# Nanobody variants against an AlpA family regulator

Our target is an AlpA family transcriptional regulator from Pseudomonadota.

Target sequence: MHQFDKLPDSAFVRQAQLLGSVLPFSGTTLWRMVKEAKFPSPVKLGAGVTAWRVGTVRAWLREREASAQKVVVGVDS

Starting nanobody, numbered sequentially along the chain: QLQLVESGGGLVQAGGSMRLSCAASRNVDNDLVGWHRQAPGKQRELVAKILFYITWYADSVKGRFTISRDNTKNTVYLQMNSLKVEDTAVYYCAASNIFSDKTYWGQGTQVTVSS

A model of the two together, with the target as the first chain:
Amino acid sequence: MHQFDKLPDSAFVRQAQLLGSVLPFSGTTLWRMVKEAKFPSPVKLGAGVTAWRVGTVRAWLREREASAQKVVVGVDS
Amino acid sequence: QLQLVESGGGLVQAGGSMRLSCAASRNVDNDLVGWHRQAPGKQRELVAKILFYITWYADSVKGRFTISRDNTKNTVYLQMNSLKVEDTAVYYCAASNIFSDKTYWGQGTQVTVSS
Repeated sequence: MHQFDKLPDSAFVRQAQLLGSVLPFSGTTLWRMVKEAKFPSPVKLGAGVTAWRVGTVRAWLREREASAQKVVVGVDS
Repeated sequence: QLQLVESGGGLVQAGGSMRLSCAASRNVDNDLVGWHRQAPGKQRELVAKILFYITWYADSVKGRFTISRDNTKNTVYLQMNSLKVEDTAVYYCAASNIFSDKTYWGQGTQVTVSS
């Protein structure tokens, strides 16, 4: 079981945690995708800490899987 | 434009193992890549797919097949263990960019499992 899958939706992850094993992106790519609205924007937690809510990242992952190769052969749901 | 080339198919005895390869003509790190199969007289069906670290399998192959990728080689693999005669099919690789509805297909590789 991947470590990200063990986190509750209410938890937060920072850039290093995301890019270490969840996403294959460079830091440059991650921030470009945030700027282009292709990846969720982070939240500020105070004291200069920037993070993503796990539930938001998890929803994004599910949305990307669901929108690609959407053809369902023989079953309508 | 994306080209996909499957390889590794052939004849294998039931209970045996085989690994299929799908070589992509460009980086597919951000694509959903899947293996589908079509047996004679049947509709093409999804076998397995991978996006980033996340994998999905058809119930008929869970525990026997493993999808993986080597992004340094733009290649996705399907490791098939404990093969059964009913696994006999043409296996196709497919790739879709996660921001597009376009799907690219390979030409397929024949897998034949004999009893």

Every structure and binding outcome here is a computer prediction, not a measurement.

## The CDR2 and CDR1 loops

Let's begin with Y53->A, in the nanobody's CDR2. The tyrosine rests against H2, D5 and V22 of the target and makes a hydrogen bond to D5. With alanine in its place, the variant is predicted to bind far worse than the start. No reliable pose emerges, so we can only infer that a methyl group is too small to cover this patch. The start remains the parent sequence, meaning the best design so far, on which each new variant is built.

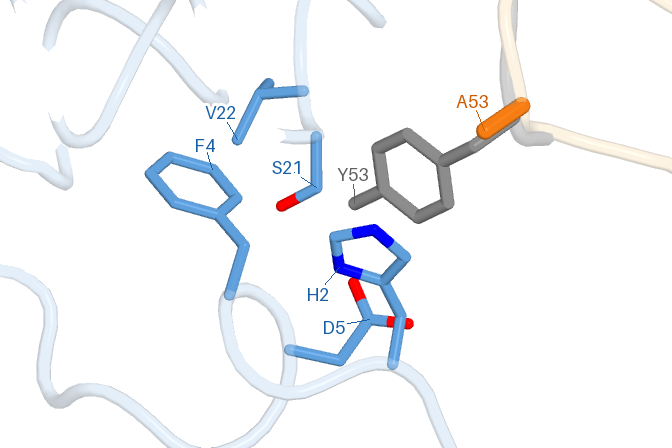
Y53->A laid onto the earlier pose, with the old side chain gray, the new one orange, and target residues including H2, D5 and V22 blue. Only one of the repeated predictions is pictured each time, with dashes for its possible hydrogen bonds; the text counts only contacts that most of the models share.

Now take L32->Y, in CDR1. The leucine lies on A68 and Q69 in a target helix, with a backbone hydrogen bond to Q69. Computed binding goes down sharply, and the nanobody's placement becomes uncertain. A tyrosine ring may simply be too bulky for a position so close to the helix.

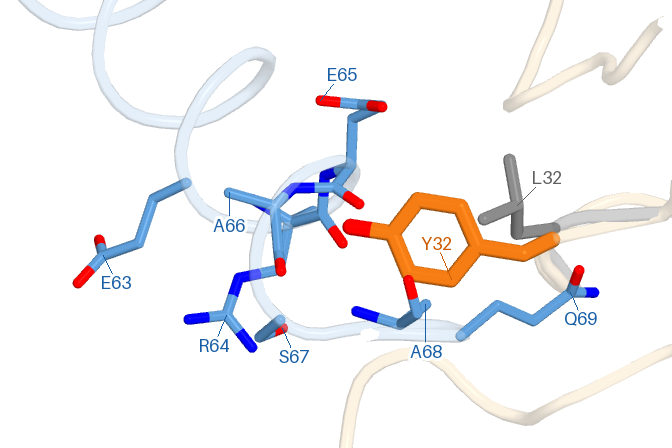
L32->Y laid onto the earlier pose, beside target residues E65, A68 and Q69.

Back in CDR2, K49->N replaces a lysine that touches the target's E65 and forms a salt bridge with it. The calculation disfavors this variant and offers no dependable pose. Asparagine is shorter and neutral, so the likely cost is the loss of a positive charge within reach of that glutamate.

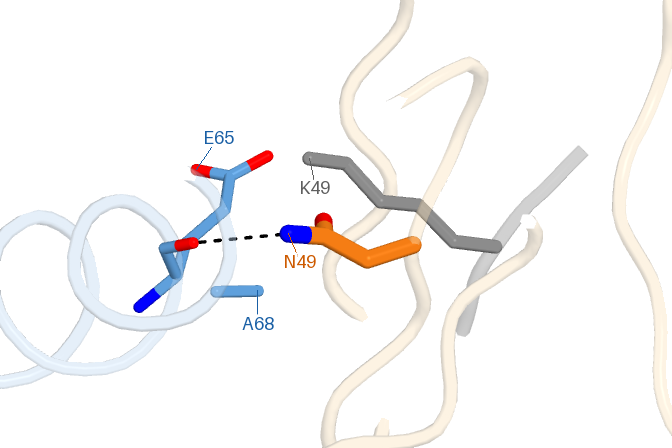
K49->N, with target residues E65 and A68.

What about Y53->V, which puts a small branched side chain where the ring meets the target's H2, D5 and V22? It is predicted to bind much worse, with no clear docking position. Valine offers more nonpolar surface than alanine, but it presumably still falls short, and its side chain cannot hydrogen-bond to D5.

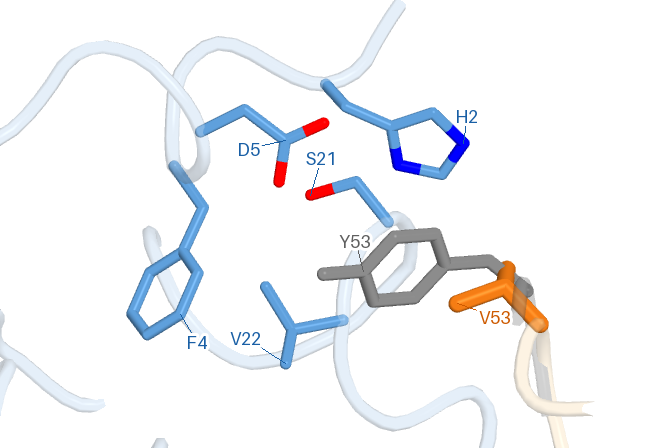
Y53->V, near target residues H2, D5 and V22.

One position along, I54->L exchanges an isoleucine that touches the target's L61 for its isomer. Computed binding goes up, and this variant becomes the parent sequence. The leucine still meets L61, while the nanobody's K49 gains contact with the target's Q69. Moving the branch away from the backbone may let CDR2 settle more comfortably, although the contacts at position 54 alone don't explain the gain.

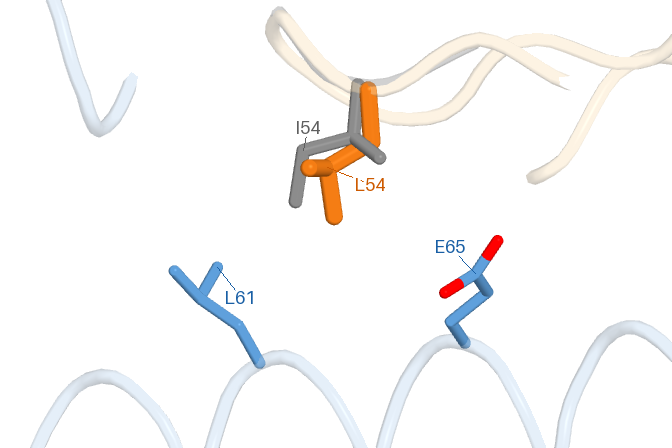
I54->L, alongside target residues L61 and E65.

From that parent sequence comes K49->L. Here the lysine has its salt bridge to the target's E65 and also hydrogen-bonds to Q69. The variant is predicted to bind worse. Leucine lies against the target's L61 and E65, but the nanobody shifts, separating its L32 from Q69 and its L51 from E65. Together with the asparagine result, this suggests that the long, charged side chain matters, and that nonpolar contact is a poor substitute.

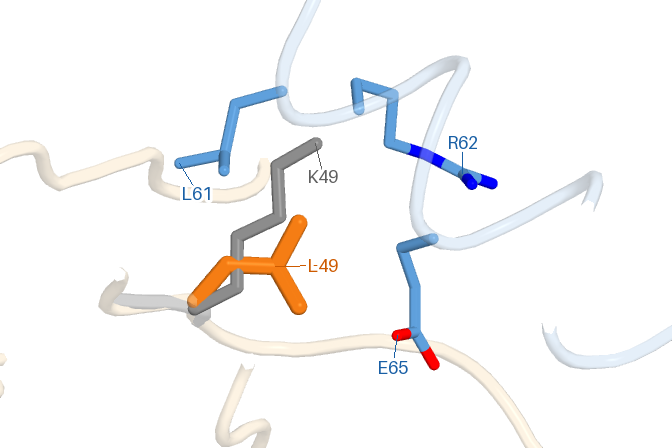
K49->L, with the old binder laid onto the new pose beside target residues L61, R62 and E65.

Next, consider Y53->L. In the current parent sequence, the tyrosine touches the target's F4 as well as H2, D5 and V22. The calculation strongly disfavors leucine and cannot place the nanobody with any certainty. Even a sizable hydrophobic side chain seems insufficient without the flat ring and its polar tip.

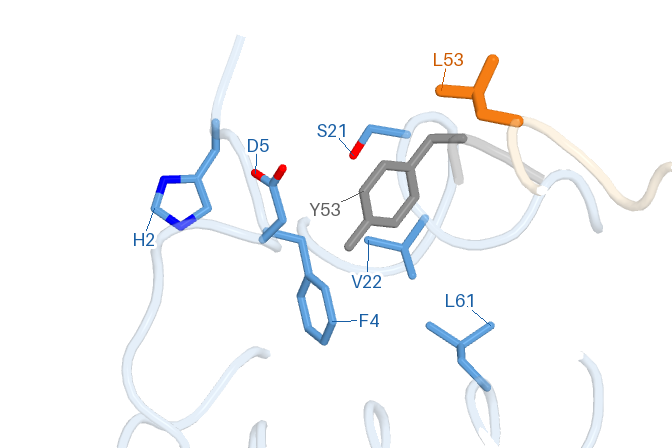
Y53->L, among target residues H2, F4, D5 and V22.

## The CDR3 and CDR1 contacts

We move to CDR3 for T103->W, where the threonine hydrogen-bonds to the backbone of the target's V71. Computed binding stays about level, so the parent sequence keeps threonine. The tryptophan spreads across the target's A68, V71 and V72 but gives up the hydrogen bond, and perhaps the two effects cancel.

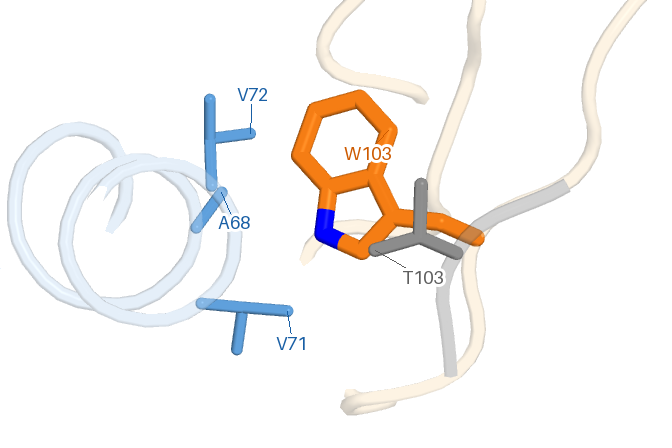
T103->W, with target residues A68, V71 and V72.

In CDR1, N30->F replaces an asparagine that only grazes P24 and F25 in a target loop. This variant is predicted to bind better, and F30 joins L54 in the parent sequence. The new ring sits against the target's F25 and M33, nonpolar partners that probably suit it better than they suit an amide. Other contacts adjust too: the nanobody's T103 now reaches the target's V72, while its L51 and F52 lose touch with R64 and F25, respectively.

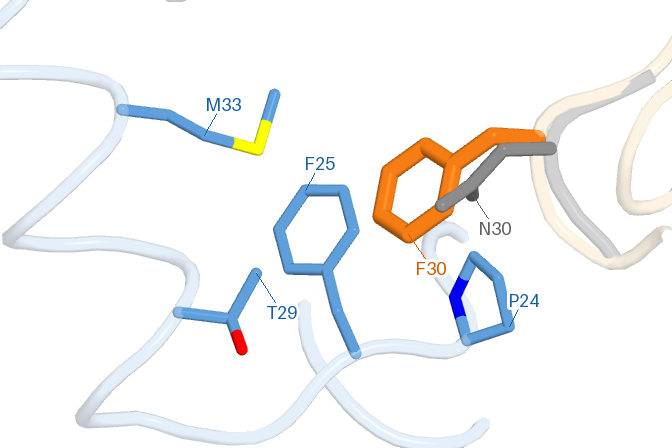
N30->F, near target residues P24, F25, T29 and M33.

Nearby, L32->I alters the branching of the leucine that rests on the target's A68 and Q69. Computed binding goes down. Isoleucine contacts the target's E65 and A68, with a backbone hydrogen bond to Q69. The nanobody's K49 and L51 gain packing against E65 and R64, respectively, but its T103 leaves V72. Since tyrosine also fares poorly here, I read this as a site sensitive to side-chain shape.

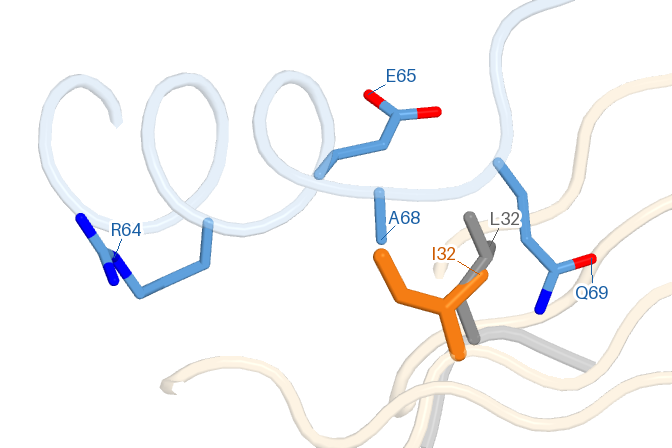
L32->I, beside target residues E65, A68 and Q69.

## Around the target's D5, W60 and F25

With Y53->T, a short hydroxyl-bearing side chain replaces the tyrosine that covers the target's H2, F4, D5 and V22. The variant is heavily disfavored by the calculation, and its pose is too uncertain to interpret. A hydroxyl this close to the backbone probably cannot reach D5, and the ring's broad surface is gone as well.

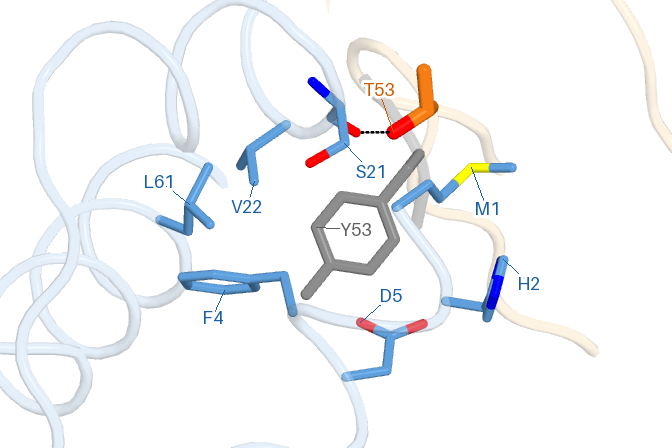
Y53->T, with target residues H2, F4, D5 and V22.

Now look at I98->Y, in CDR3. The isoleucine nestles against the target's W60 and R64, with a backbone hydrogen bond to R64. Computed binding falls steeply. Tyrosine touches the target's M33 and R64 and hydrogen-bonds to the latter, but it misses W60. The nanobody's L51 and F52 regain their contacts with R64 and F25, while its F99 loses R64 and its T103 loses V72. The long ring apparently cannot fit where the compact isoleucine does.

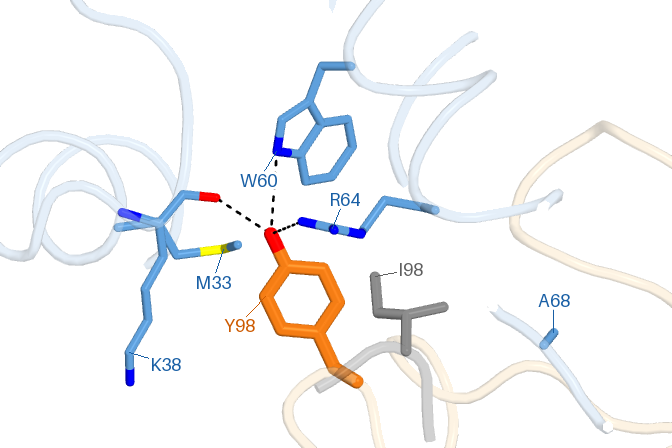
I98->Y, among target residues M33, W60 and R64.

Y53->N offers an amide in place of the ring that lies on the target's H2, F4 and V22 and hydrogen-bonds to D5. This variant is predicted to bind far worse, and no trustworthy complex results. Asparagine can donate a hydrogen bond, but it likely lacks the length and surface to stand in for tyrosine.

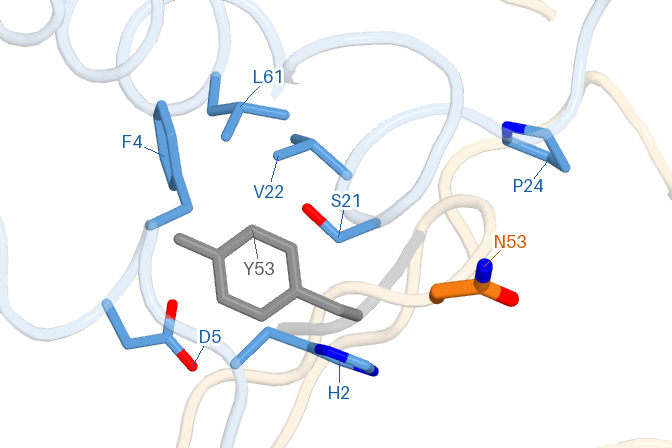
Y53->N, near target residues H2, F4, D5 and V22.

What happens with I98->L, which keeps the size and hydrophobicity of the residue touching the target's W60 and R64? The calculation strongly disfavors it. Leucine retains the packing and backbone hydrogen bond with R64 but, like tyrosine, loses W60. The nanobody's F99 also comes away from R64, although its K49 and F52 gain contact with the target's E65 and F25. Isoleucine's particular branching seems to be what brings it against W60.

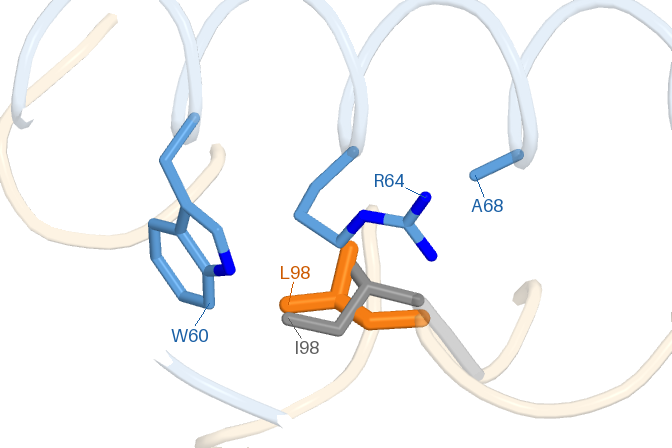
I98->L, beside target residues W60, R64 and A68.

We return to CDR1 for F30->L, removing the ring that meets the target's F25 and M33. The variant is predicted to bind worse, so phenylalanine stays. Leucine holds on to F25 but no longer reaches M33. The original asparagine also misses M33, which suggests that phenylalanine's advantage lies in spanning the whole nonpolar patch.

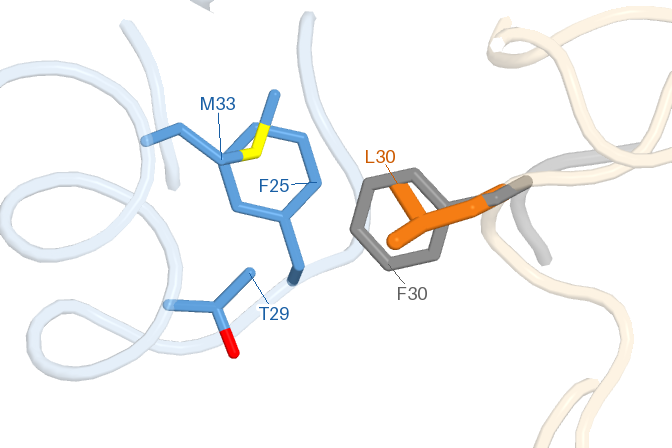
F30->L, with target residues F25, T29 and M33.

In Y53->G, the side chain facing the target's H2, F4, D5 and V22 is removed altogether. Computed binding goes down by a wide margin, leaving no credible pose to inspect. The lost packing and hydrogen bond are the probable cause, and glycine may also loosen the loop.

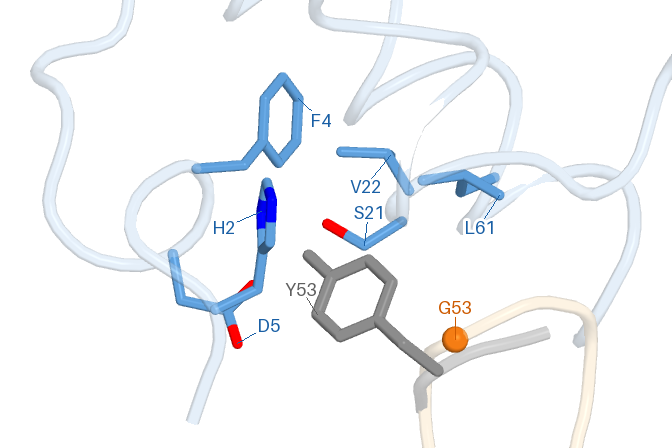
Y53->G, alongside target residues H2, F4, D5 and V22.

## CDR3 along the target helix

Consider D101->S, in CDR3, where the aspartate makes only glancing contact with the target's V71. The calculation favors this variant, and S101 enters the parent sequence. Serine hydrogen-bonds to both the backbone and the side chain of the target's S67, and it rests against V71. The nanobody's S96 also gains contact with the target's A68, including a hydrogen bond to its backbone, and the nanobody's L32 reaches E65. A smaller, uncharged residue plausibly lets the loop draw closer to the helix.

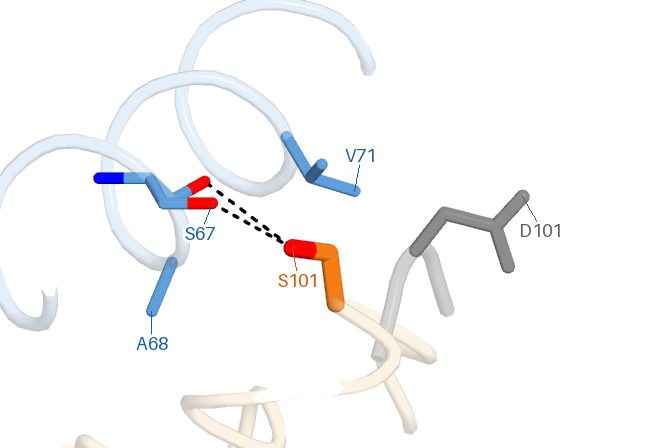
D101->S, near target residues S67, A68 and V71.

On that background, I98->G takes away the side chain lying against the target's W60 and R64. It is predicted to bind much worse. Glycine merely brushes the target's R64, S67 and A68. Elsewhere, the nanobody's F99 loses W60, its L32 loses E65, and its S101 loses a hydrogen bond to S67. New contacts from its F30 and L51 to the target's T29 and R64 evidently don't compensate. Every replacement tried for I98 gives up W60, making that the likeliest shared cause.

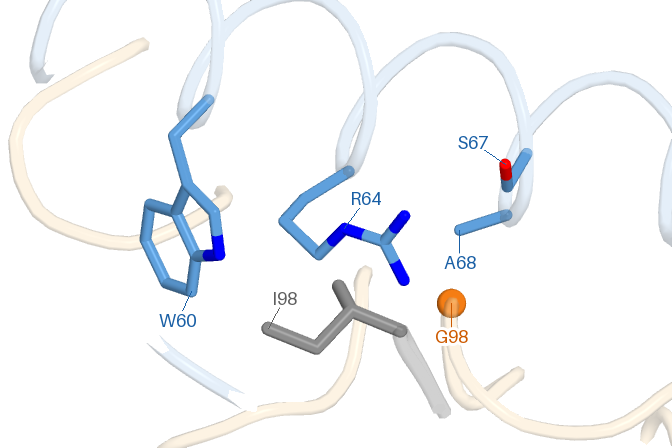
I98->G, among target residues W60, R64, S67 and A68.

In the same loop, S96->N enlarges a serine that touches the target's A68 and hydrogen-bonds to its backbone. Computed binding goes down, and the change is not kept. Asparagine contacts the target's A68 and V72 without that bond. Again the nanobody's L32 and F99 part from E65 and W60, and its S101 loses a hydrogen bond to S67. The extra bulk may hold CDR3 away from the helix.

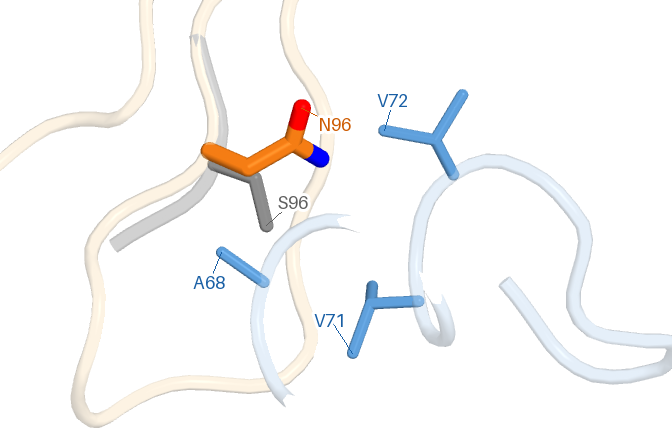
S96->N, with target residues A68, V71 and V72.

## The interface as a whole

The best design in the series carries N30->F, I54->L and D101->S. It is predicted to bind far better than the start, and its interface is modelled with confidence.

Final sequence: QLQLVESGGGLVQAGGSMRLSCAASRNVDFDLVGWHRQAPGKQRELVAKILFYLTWYADSVKGRFTISRDNTKNTVYLQMNSLKVEDTAVYYCAASNIFSSKTYWGQGTQVTVSS

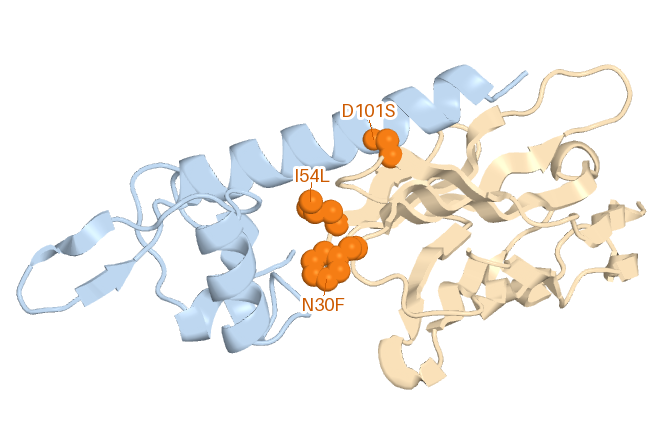
The whole final complex, with the target pale blue, the nanobody pale orange, and the side chains that differ from the start as orange spheres.

So what does this target want from a binder? The predictions favor well-fitted side chains across all three nanobody loops. They are especially insistent on Y53, which covers the target's H2, F4 and V22 and hydrogen-bonds to D5, and on I98, which fits against the target's W60 and R64. None of the replacements for Y53 is aromatic, so we cannot separate the value of its ring from that of its hydroxyl.

Around these, the calculations prefer phenylalanine at 30 to span the target's F25 and M33, leucines at 32 and 54 against the helix, and lysine at 49 opposite the target's E65. In CDR3, they favor serines at 96 and 101, small enough to approach the helix and hydrogen-bond to its backbone. The nanobody's F52 and F99 also make broad aromatic contacts, though no variant tests them, and position 103 accepts tryptophan without a predicted gain.

The predictions argue against shrinking Y53, neutralizing K49, or adding bulk at 32 or 96. They also warn us against treating leucine and isoleucine as interchangeable: computed binding is better with leucine at 32 and 54, and far better with isoleucine at 98.